Designing a nanobody against a DUF5666 domain-containing protein

The target is a DUF5666 domain-containing protein from Terriglobia, and the sequence used here may be a single domain of it.

Target sequence: MKIKTLGLAILLAAGFLASSATADQPKSYRITIGAVSKVGQAELQPGEYRLVVDEPKVRFIEQKSGKSVELDAKVESGDRKFDSTEIRSAQVDGASQIREIRIGGTKTRIAFD

The site is a surface of beta strands and adjoining loops, where charged side chains lie among hydrophobic ones. The binder is a nanobody, with three variable loops (CDR1, CDR2 and CDR3) on a supporting framework.

Starting nanobody: QVQLQESGGGLVQAGGSLRLSCAASGTTVSTNDMGWYRQAPGKEREFVATIFSRGFTFYADSVKGRFTISRDNAKNTVYLQMNSLKPEDTAVYYCAVRPPGGSASSPSDDYWGQGTQVTVSS

Structure prediction before any mutation:
Amino acid sequence: MKIKTLGLAILLAAGFLASSATADQPKSYRITIGAVSKVGQAELQPGEYRLVVDEPKVRFIEQKSGKSVELDAKVESGDRKFDSTEIRSAQVDGASQIREIRIGGTKTRIAFD
Amino acid sequence: QVQLQESGGGLVQAGGSLRLSCAASGTTVSTNDMGWYRQAPGKEREFVATIFSRGFTFYADSVKGRFTISRDNAKNTVYLQMNSLKPEDTAVYYCAVRPPGGSASSPSDDYWGQGTQVTVSS
């Protein structure tokens, strides 16, 4: 039995077992934001982030502060693994707006409106 | 009015354990992101651990594997179990709540407790 599904059910139903056993966490990835960037309505300062994918939500957690923003995103699987992690942005009204993040070493692509 | 009250701090030998508690009122721990932060003398406040409203957790690299954040929703209380304590863990520990909003904000926008002192002697 895979722990991630049963572990979450046990955690919700019995709490105690999940705190004494390793429960599955959403997948997360380290990313570096190199310049002030917007995602959705939030603004991210440059720094190291943990990107937590908990569909349909994605959360950017700033490593230094533990502060975060959460927003809807589309998580899609591509045909091939990406060679490296890439943050793709567009210029909108003079600001960098994050549109897509590709996770290096995986087929995972995260798209934002 | 949101209020957070930390307790459980004290003096402990290196290698020892402590459990901190954060009792909340005026907010609900299960529907908010709840966190622990710490500040050593002369240093900036640093992130320790978060338990998110949906139940998953996140830790600073310096405490991962030694500290565990948890909550008791019936008691509206968040805990920090600190094991294998080191002198560098010495700090005032603060509980914080970030209401849902989806926007990054400065630390002054969060609600903070009064803090509880943890001192780890070598």
């Amino acid at each position: 039995m895979k722990i991630k599904t049963l572990g979450l059910a046990i955690l919700l139903a019995a709490g105690f077992l999940a705190s004494s056993a390793t429960a599955d966490q959403p997948k997360s990835y380290r990313i570096t934001i190199g310049a002030v960037s917007k995602v959705g309505q939030a603004e991210l300062q440059p720094g190291e982030y943990r990107l937590v994918v908990d569909e349909p939500k994605v959360r950017f957690i700033e490593q230094k502060s533990g502060k975060s923003v959460e927003l809807d995103a589309k998580v899609e699987s591509g045909d091939r693994k990406f060679d490296s992690t890439e943050i793709r942005s567009a210029q909108v009204d003079g600001a960098s707006q994050i549109r897509e993040i590709r996770i290096g070493g995986t087929k995972t692509r995260i798209a934002f409106d | 009015q949101v209020q957070l009250q930390e307790s459980g701090g004290g003096l402990v030998q290196a290698g020892g354990s402590l459990r901190l508690s954060c009792a909340a009122s005026g907010t609900t721990v299960s529907t908010n992101d709840m966190g622990w932060y710490r500040q050593a003398p002369g240093k900036e406040r640093e992130f320790v651990a978060t338990i998110f409203s949906r139940g998953f957790t996140f830790y600073a690299d310096s405490v991962k594997g030694r500290f565990t954040i948890s909550r008791d929703n019936a008691k509206n209380t968040v805990y920090l179990q600190m094991n294998s304590l080191k002198p560098e863990d010495t700090a005032v520990y603060y509980c914080a709540v970030r209401p849902p909003g989806g926007s990054a904000s400065s630390p002054s926008d969060d609600y903070w407790g009064q803090g509880t002192q943890v001192t780890v002697s070598s």

All structures and effects on binding described here are computed predictions, and none is a laboratory measurement. Numbering runs sequentially along each chain and follows no antibody scheme.

At the start, the binder's CDR2 lays F52, F56 and F58 over target P26, R50, V52, R59 and I61. Binder D33 and R54 form salt bridges with target R59 and D54 respectively, while framework Y37 and F47 meet the target loop around S65. Each mutant is made from the best design so far, the incumbent, and compared with it.

The S106→A change in CDR3 seems to do nothing to predicted binding. The serine makes a backbone hydrogen bond to target K67, whereas alanine has no lasting contact. Elsewhere, binder F58 gains packing against target G66 and binder D61 a hydrogen bond to target Q63, which may offset the loss. The starting design remains the incumbent.

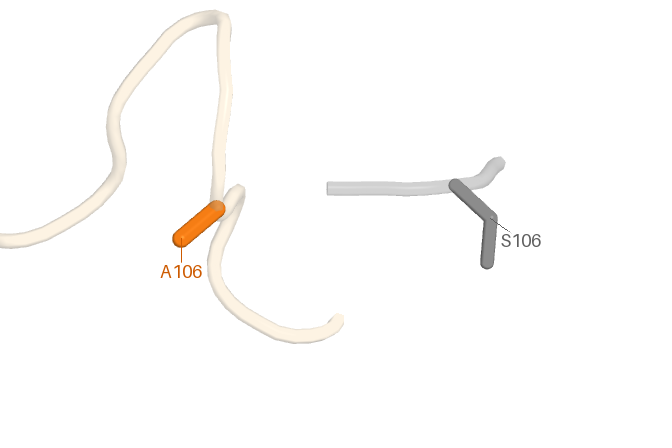
S106→A, with the old binder laid onto the new pose, shows the old side chain in gray and the new in orange, while target residues, blue in these close-ups, are too distant to be drawn. Dashes in these pictures mark polar contacts in a single prediction; the description keeps to bonds found in a majority of the models.

The R98→Q mutant, also in CDR3, looks like neither a better nor a worse binder than the incumbent in the model. Arginine puts a positive charge near target K67, and neutral glutamine rests against that lysine instead. Removing a like charge often helps, so this repulsion is probably mild, perhaps because both side chains are flexible. R98 stays.

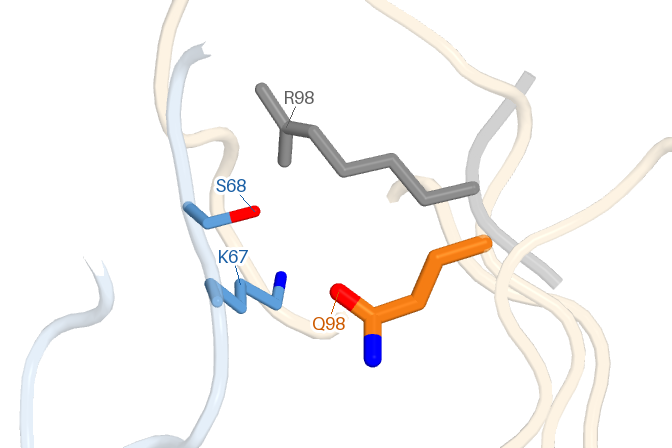
R98→Q is shown beside target K67 and S68.

With F52→Y in CDR2, the binder is predicted to bind the target more readily. The ring still lies against target R59 and I61, and the residue now also hydrogen-bonds to the backbone of target G66. Binder F47 gains contact with target K64 as well. The likely lesson is that a hydroxyl can add a polar anchor to a ring without disturbing its packing. This mutant becomes the incumbent.

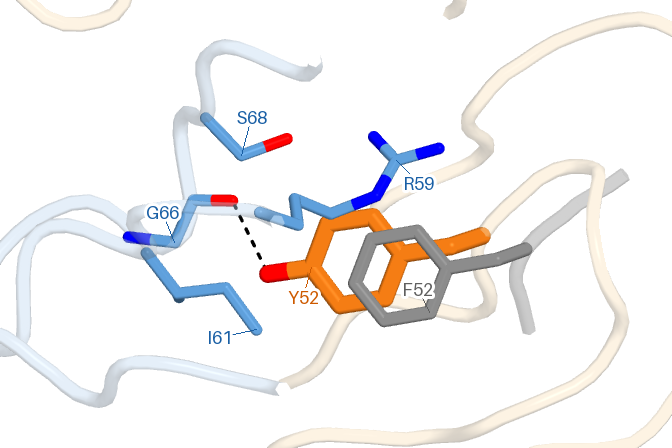
F52→Y is shown with target R59, I61, G66 and S68.

The F58→L change in CDR2 seems to hurt predicted binding badly. Phenylalanine covers target R50, I61 and Q63, while leucine reaches only R50 and I61. Binder F47 also loses target K64 and S65, and binder Y52 loses its hydrogen bond. New contacts, from binder D61 to target R30 and binder P107 to target K67, do not compensate. The broad, flat ring probably helps seat its neighbours in a way that leucine cannot, and F58 is kept.

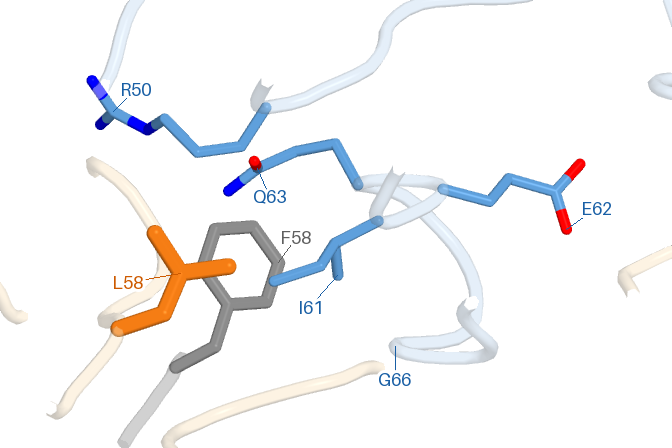
F58→L is shown with target R50, I61, E62, Q63 and G66.

The Y52→D mutant is predicted to be a far worse binder than the incumbent. The model finds no reliable placement for it, so its contacts cannot be read. Although aspartate might seem a natural partner for target R59, it removes the ring that covers R59 and I61 and the hydroxyl within reach of target G66. A short, charged group plausibly suits this partly hydrophobic patch poorly. Y52 stays.

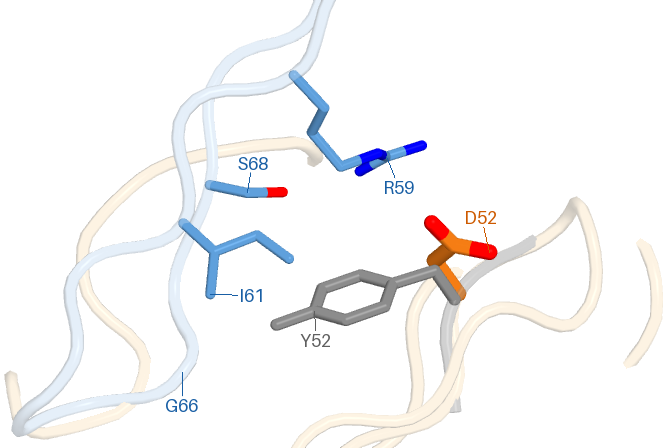
Y52→D is laid onto the earlier design's pose, beside target R59, I61, G66 and S68.

With S105→L in CDR3, the binder is expected to bind more readily. Serine hydrogen-bonds to the backbone of target E43 and touches target Q45. Leucine trades these for packing against target Y49, E62, K67, S68 and V69. Even charged residues have hydrocarbon stretches, and burying these along with the tyrosine and valine probably outweighs the lost bond. The new incumbent carries Y52 and L105.

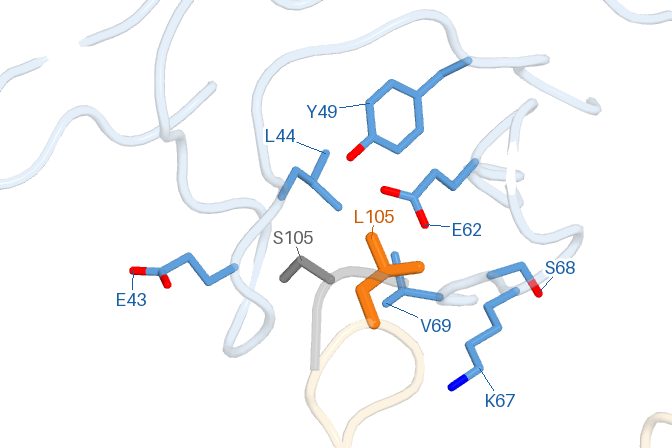
S105→L, with the old binder laid onto the new pose, is shown among target E43, L44, Y49, E62, K67, S68 and V69.

The Y52→W change seems to hurt modelled binding. Tryptophan retains target R59 and I61 and adds target V52, but gives up the hydrogen bond to target G66. Binder F56 shifts from target V52 and R59 to target D54, and binder R54 loses a salt bridge with target E70. The larger ring may be displacing its neighbours, so that added contact at one position costs contact at others. The incumbent stands.

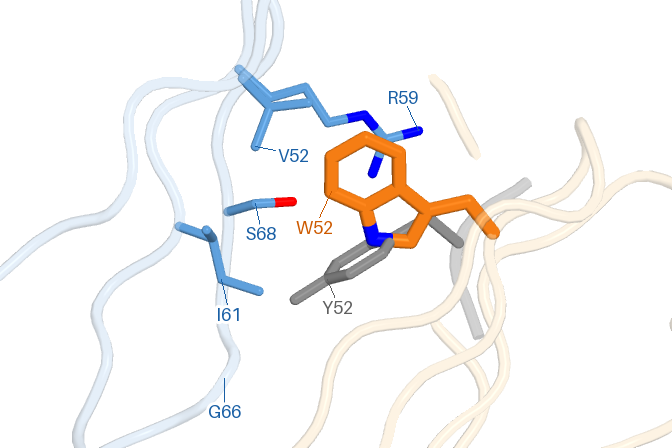
Y52→W is shown with target V52, R59, I61, G66 and S68.

The F58→Y mutant looks about equal to the incumbent in predicted binding. Its ring still covers target R50, I61 and Q63, although contact with target G66 goes, as does the packing of binder R98 against target K67. Set beside the leucine result, this suggests that the aromatic ring is what matters and that a hydroxyl with no evident partner adds little. F58 is retained.

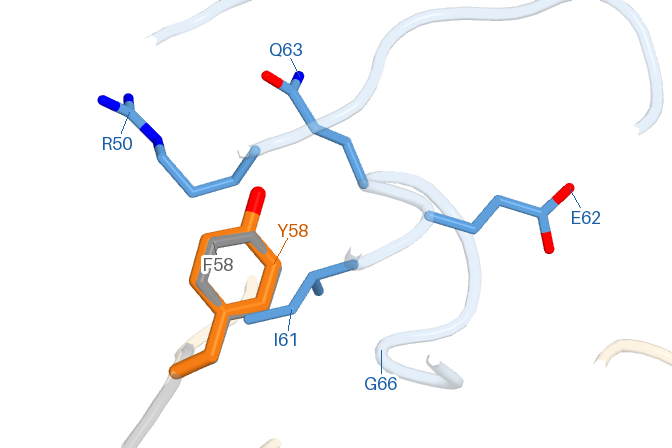
F58→Y, with the old binder laid onto the new pose, is shown with target R50, I61, E62, Q63 and G66.

With L105→Y, the binder is predicted to bind less readily. Tyrosine leaves the patch that leucine occupies and only grazes target A42. Binder D110 loses its salt bridge with target K67, and binder R98 no longer sits near that lysine. A long, rigid ring apparently does not fit where the branched side chain does, and CDR3 may shift as a result. L105 stays.

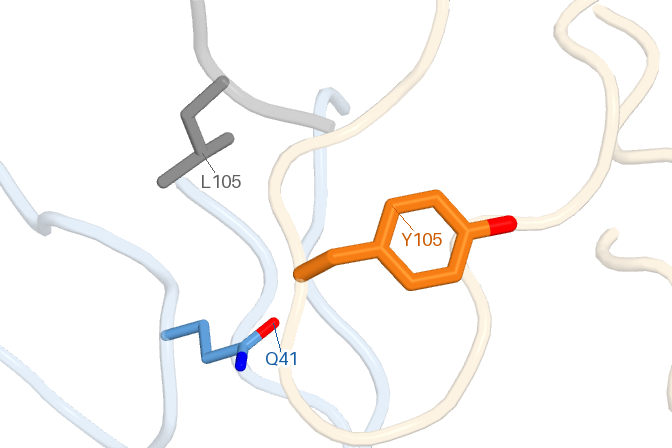
L105→Y, with the old binder laid onto the new pose, is shown near target Q41.

The G55→I change in CDR2 seems to hurt computed binding. Neither residue holds a stable contact with the target, and the only loss is between binder L105 and target Y49, so the contacts explain little. Glycine can adopt backbone angles that are costly for other residues, and the loop may need that freedom. The mutation is dropped.

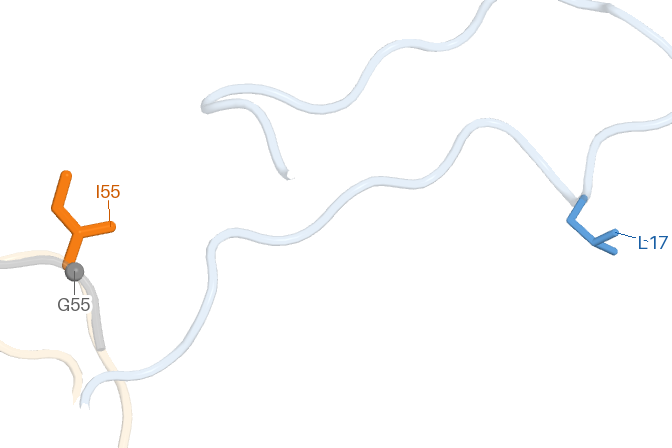
G55→I is shown near target L17.

The G55→L mutant also looks like a worse binder than the incumbent in the model. Leucine likewise finds no steady partner, and binder L105 again loses target Y49. Unlike isoleucine, leucine does not branch next to the backbone, so the shared cost may come from added bulk or from losing glycine itself. G55 stays.

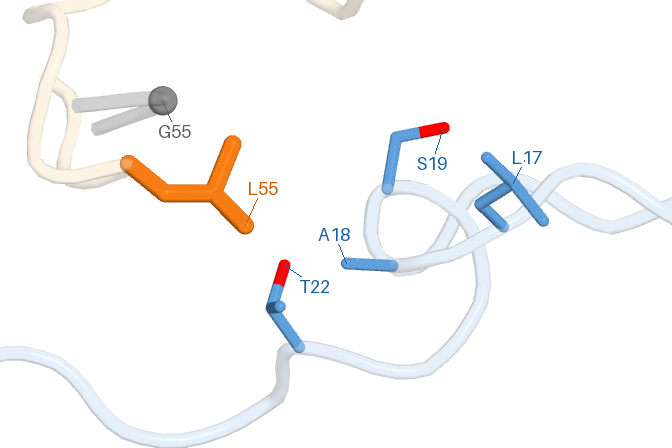
G55→L is shown near target L17, A18, S19 and T22.

With F56→Y in CDR2, the binder is predicted to bind more readily. The ring keeps target P26, V52 and R59, extends to target D54 and gains a hydrogen bond to R59, while binder R98 stops packing against target K67. As at binder position 52, the gain probably comes from a hydroxyl finding a partner while the ring stays seated. Y56 joins Y52 and L105 in the incumbent.

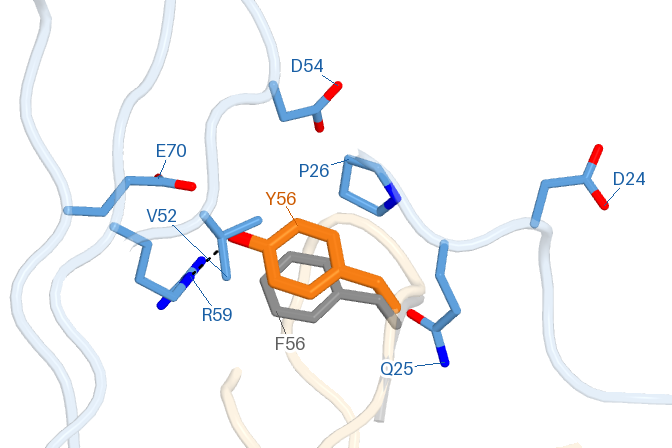
F56→Y is shown with target D24, Q25, P26, V52, D54, R59 and E70.

The T57→K change in CDR2 seems to hurt predicted binding. Threonine hydrogen-bonds to target Q25 through both backbone and side chain, whereas lysine merely brushes it. Binder Y56 also loses contact with target D54. Threonine holds its hydroxyl close to the main chain, a geometry that a long, flexible lysine presumably cannot reproduce. T57 is kept.

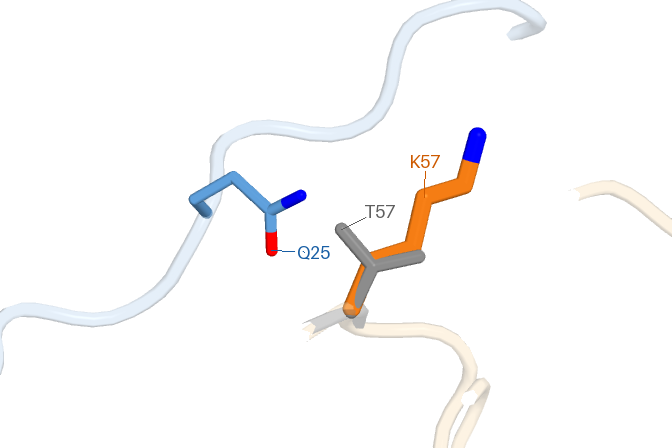
T57→K, with the old binder laid onto the new pose, is shown beside target Q25.

The D110→E mutant in CDR3 is modelled as neither a better nor a worse binder than the incumbent. Aspartate forms a salt bridge with target K67, and the longer glutamate makes only marginal contact with it. Either this bridge contributes little or a negative charge in the vicinity is enough. D110 stays.

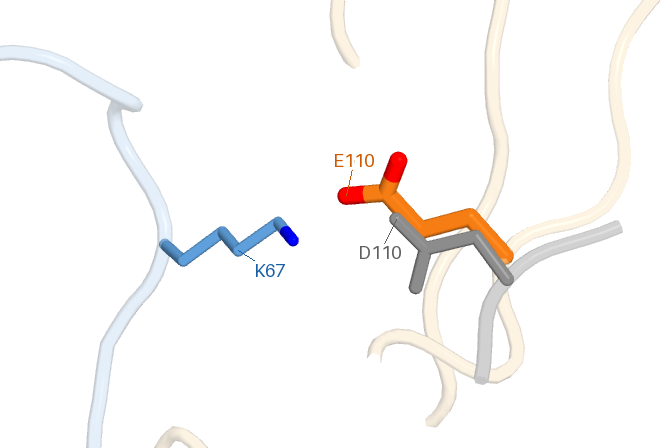
D110→E is shown beside target K67.

With Y52→T, the binder is expected to bind far less readily. Threonine touches target R59 but reaches neither I61 nor the G66 backbone. Binder Y56 loses both its packing and its hydrogen bond with target R59, and binder R54 loses its bond to the backbone of target D54. Gains between binder D61 and target R30, and between binder R98 and target K67, do not make up for this. The Y52 ring may help hold target R59 in place for Y56. The incumbent is unchanged.

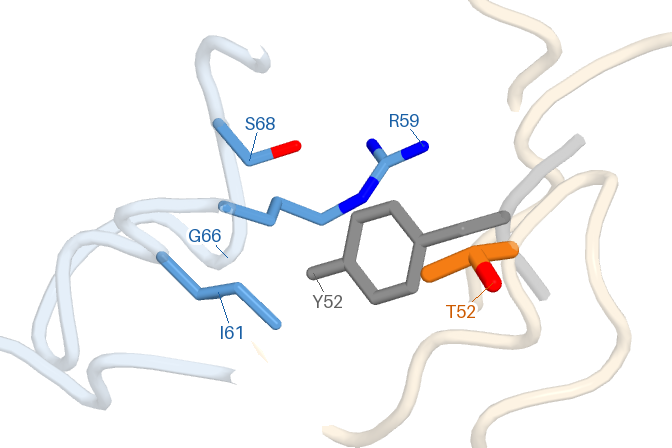
Y52→T is shown with target R59, I61, G66 and S68.

The Y52→V change seems to hurt predicted binding. Valine also keeps only target R59, and again binder R54 loses its backbone bond while binder R98 gains packing against target K67. Here, however, binder Y56 retains its hold on R59. Valine is about the size of threonine, so its nonpolar surface may explain the milder penalty, but it cannot span the patch as tyrosine does. Y52 is kept.

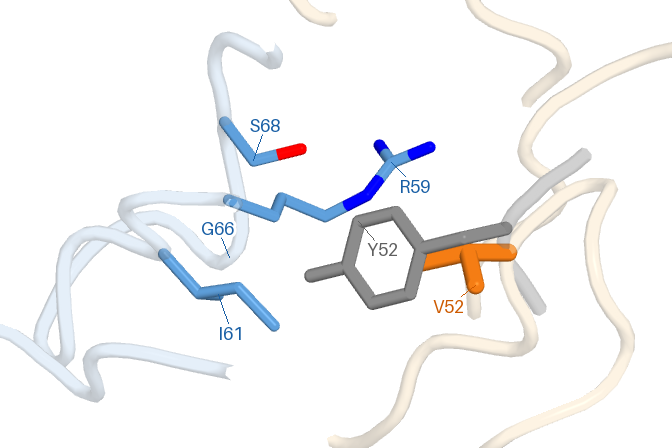
Y52→V is shown with target R59, I61, G66 and S68.

The best design overall carries F52→Y, F56→Y and S105→L. It is predicted to bind far better than the starting nanobody, and its interface is modelled with confidence.

Final nanobody: QVQLQESGGGLVQAGGSLRLSCAASGTTVSTNDMGWYRQAPGKEREFVATIYSRGYTFYADSVKGRFTISRDNAKNTVYLQMNSLKPEDTAVYYCAVRPPGGSALSPSDDYWGQGTQVTVSS

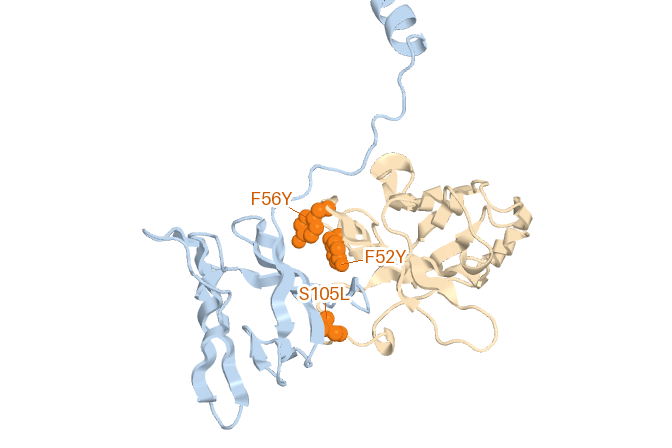
The final complex is shown with the target in pale blue, the binder in pale orange and the side chains that differ from the start as orange spheres.

Against this target, the predictions favor an aromatic CDR2 lying over the strand surface around target R59 and I61. Tyrosine is preferred at binder positions 52 and 56, where it adds hydrogen bonds to the target's G66 backbone and R59 respectively, while position 58 accepts phenylalanine or tyrosine. They also favor glycine at binder position 55, threonine at 57 facing target Q25, and leucine at 105 against target K67, S68 and V69. Binder D33, Y37, F47 and R54 supply surrounding contacts, though their importance is untested, and positions 98, 106 and 110 tolerate the mutations tried without gaining from them.

The predictions disfavor small, acidic or oversized side chains at binder position 52 and loss of the ring at 58, and these two positions show the heaviest penalties. They also weigh against bulky aliphatic residues at 55, lysine at 57 and tyrosine at 105.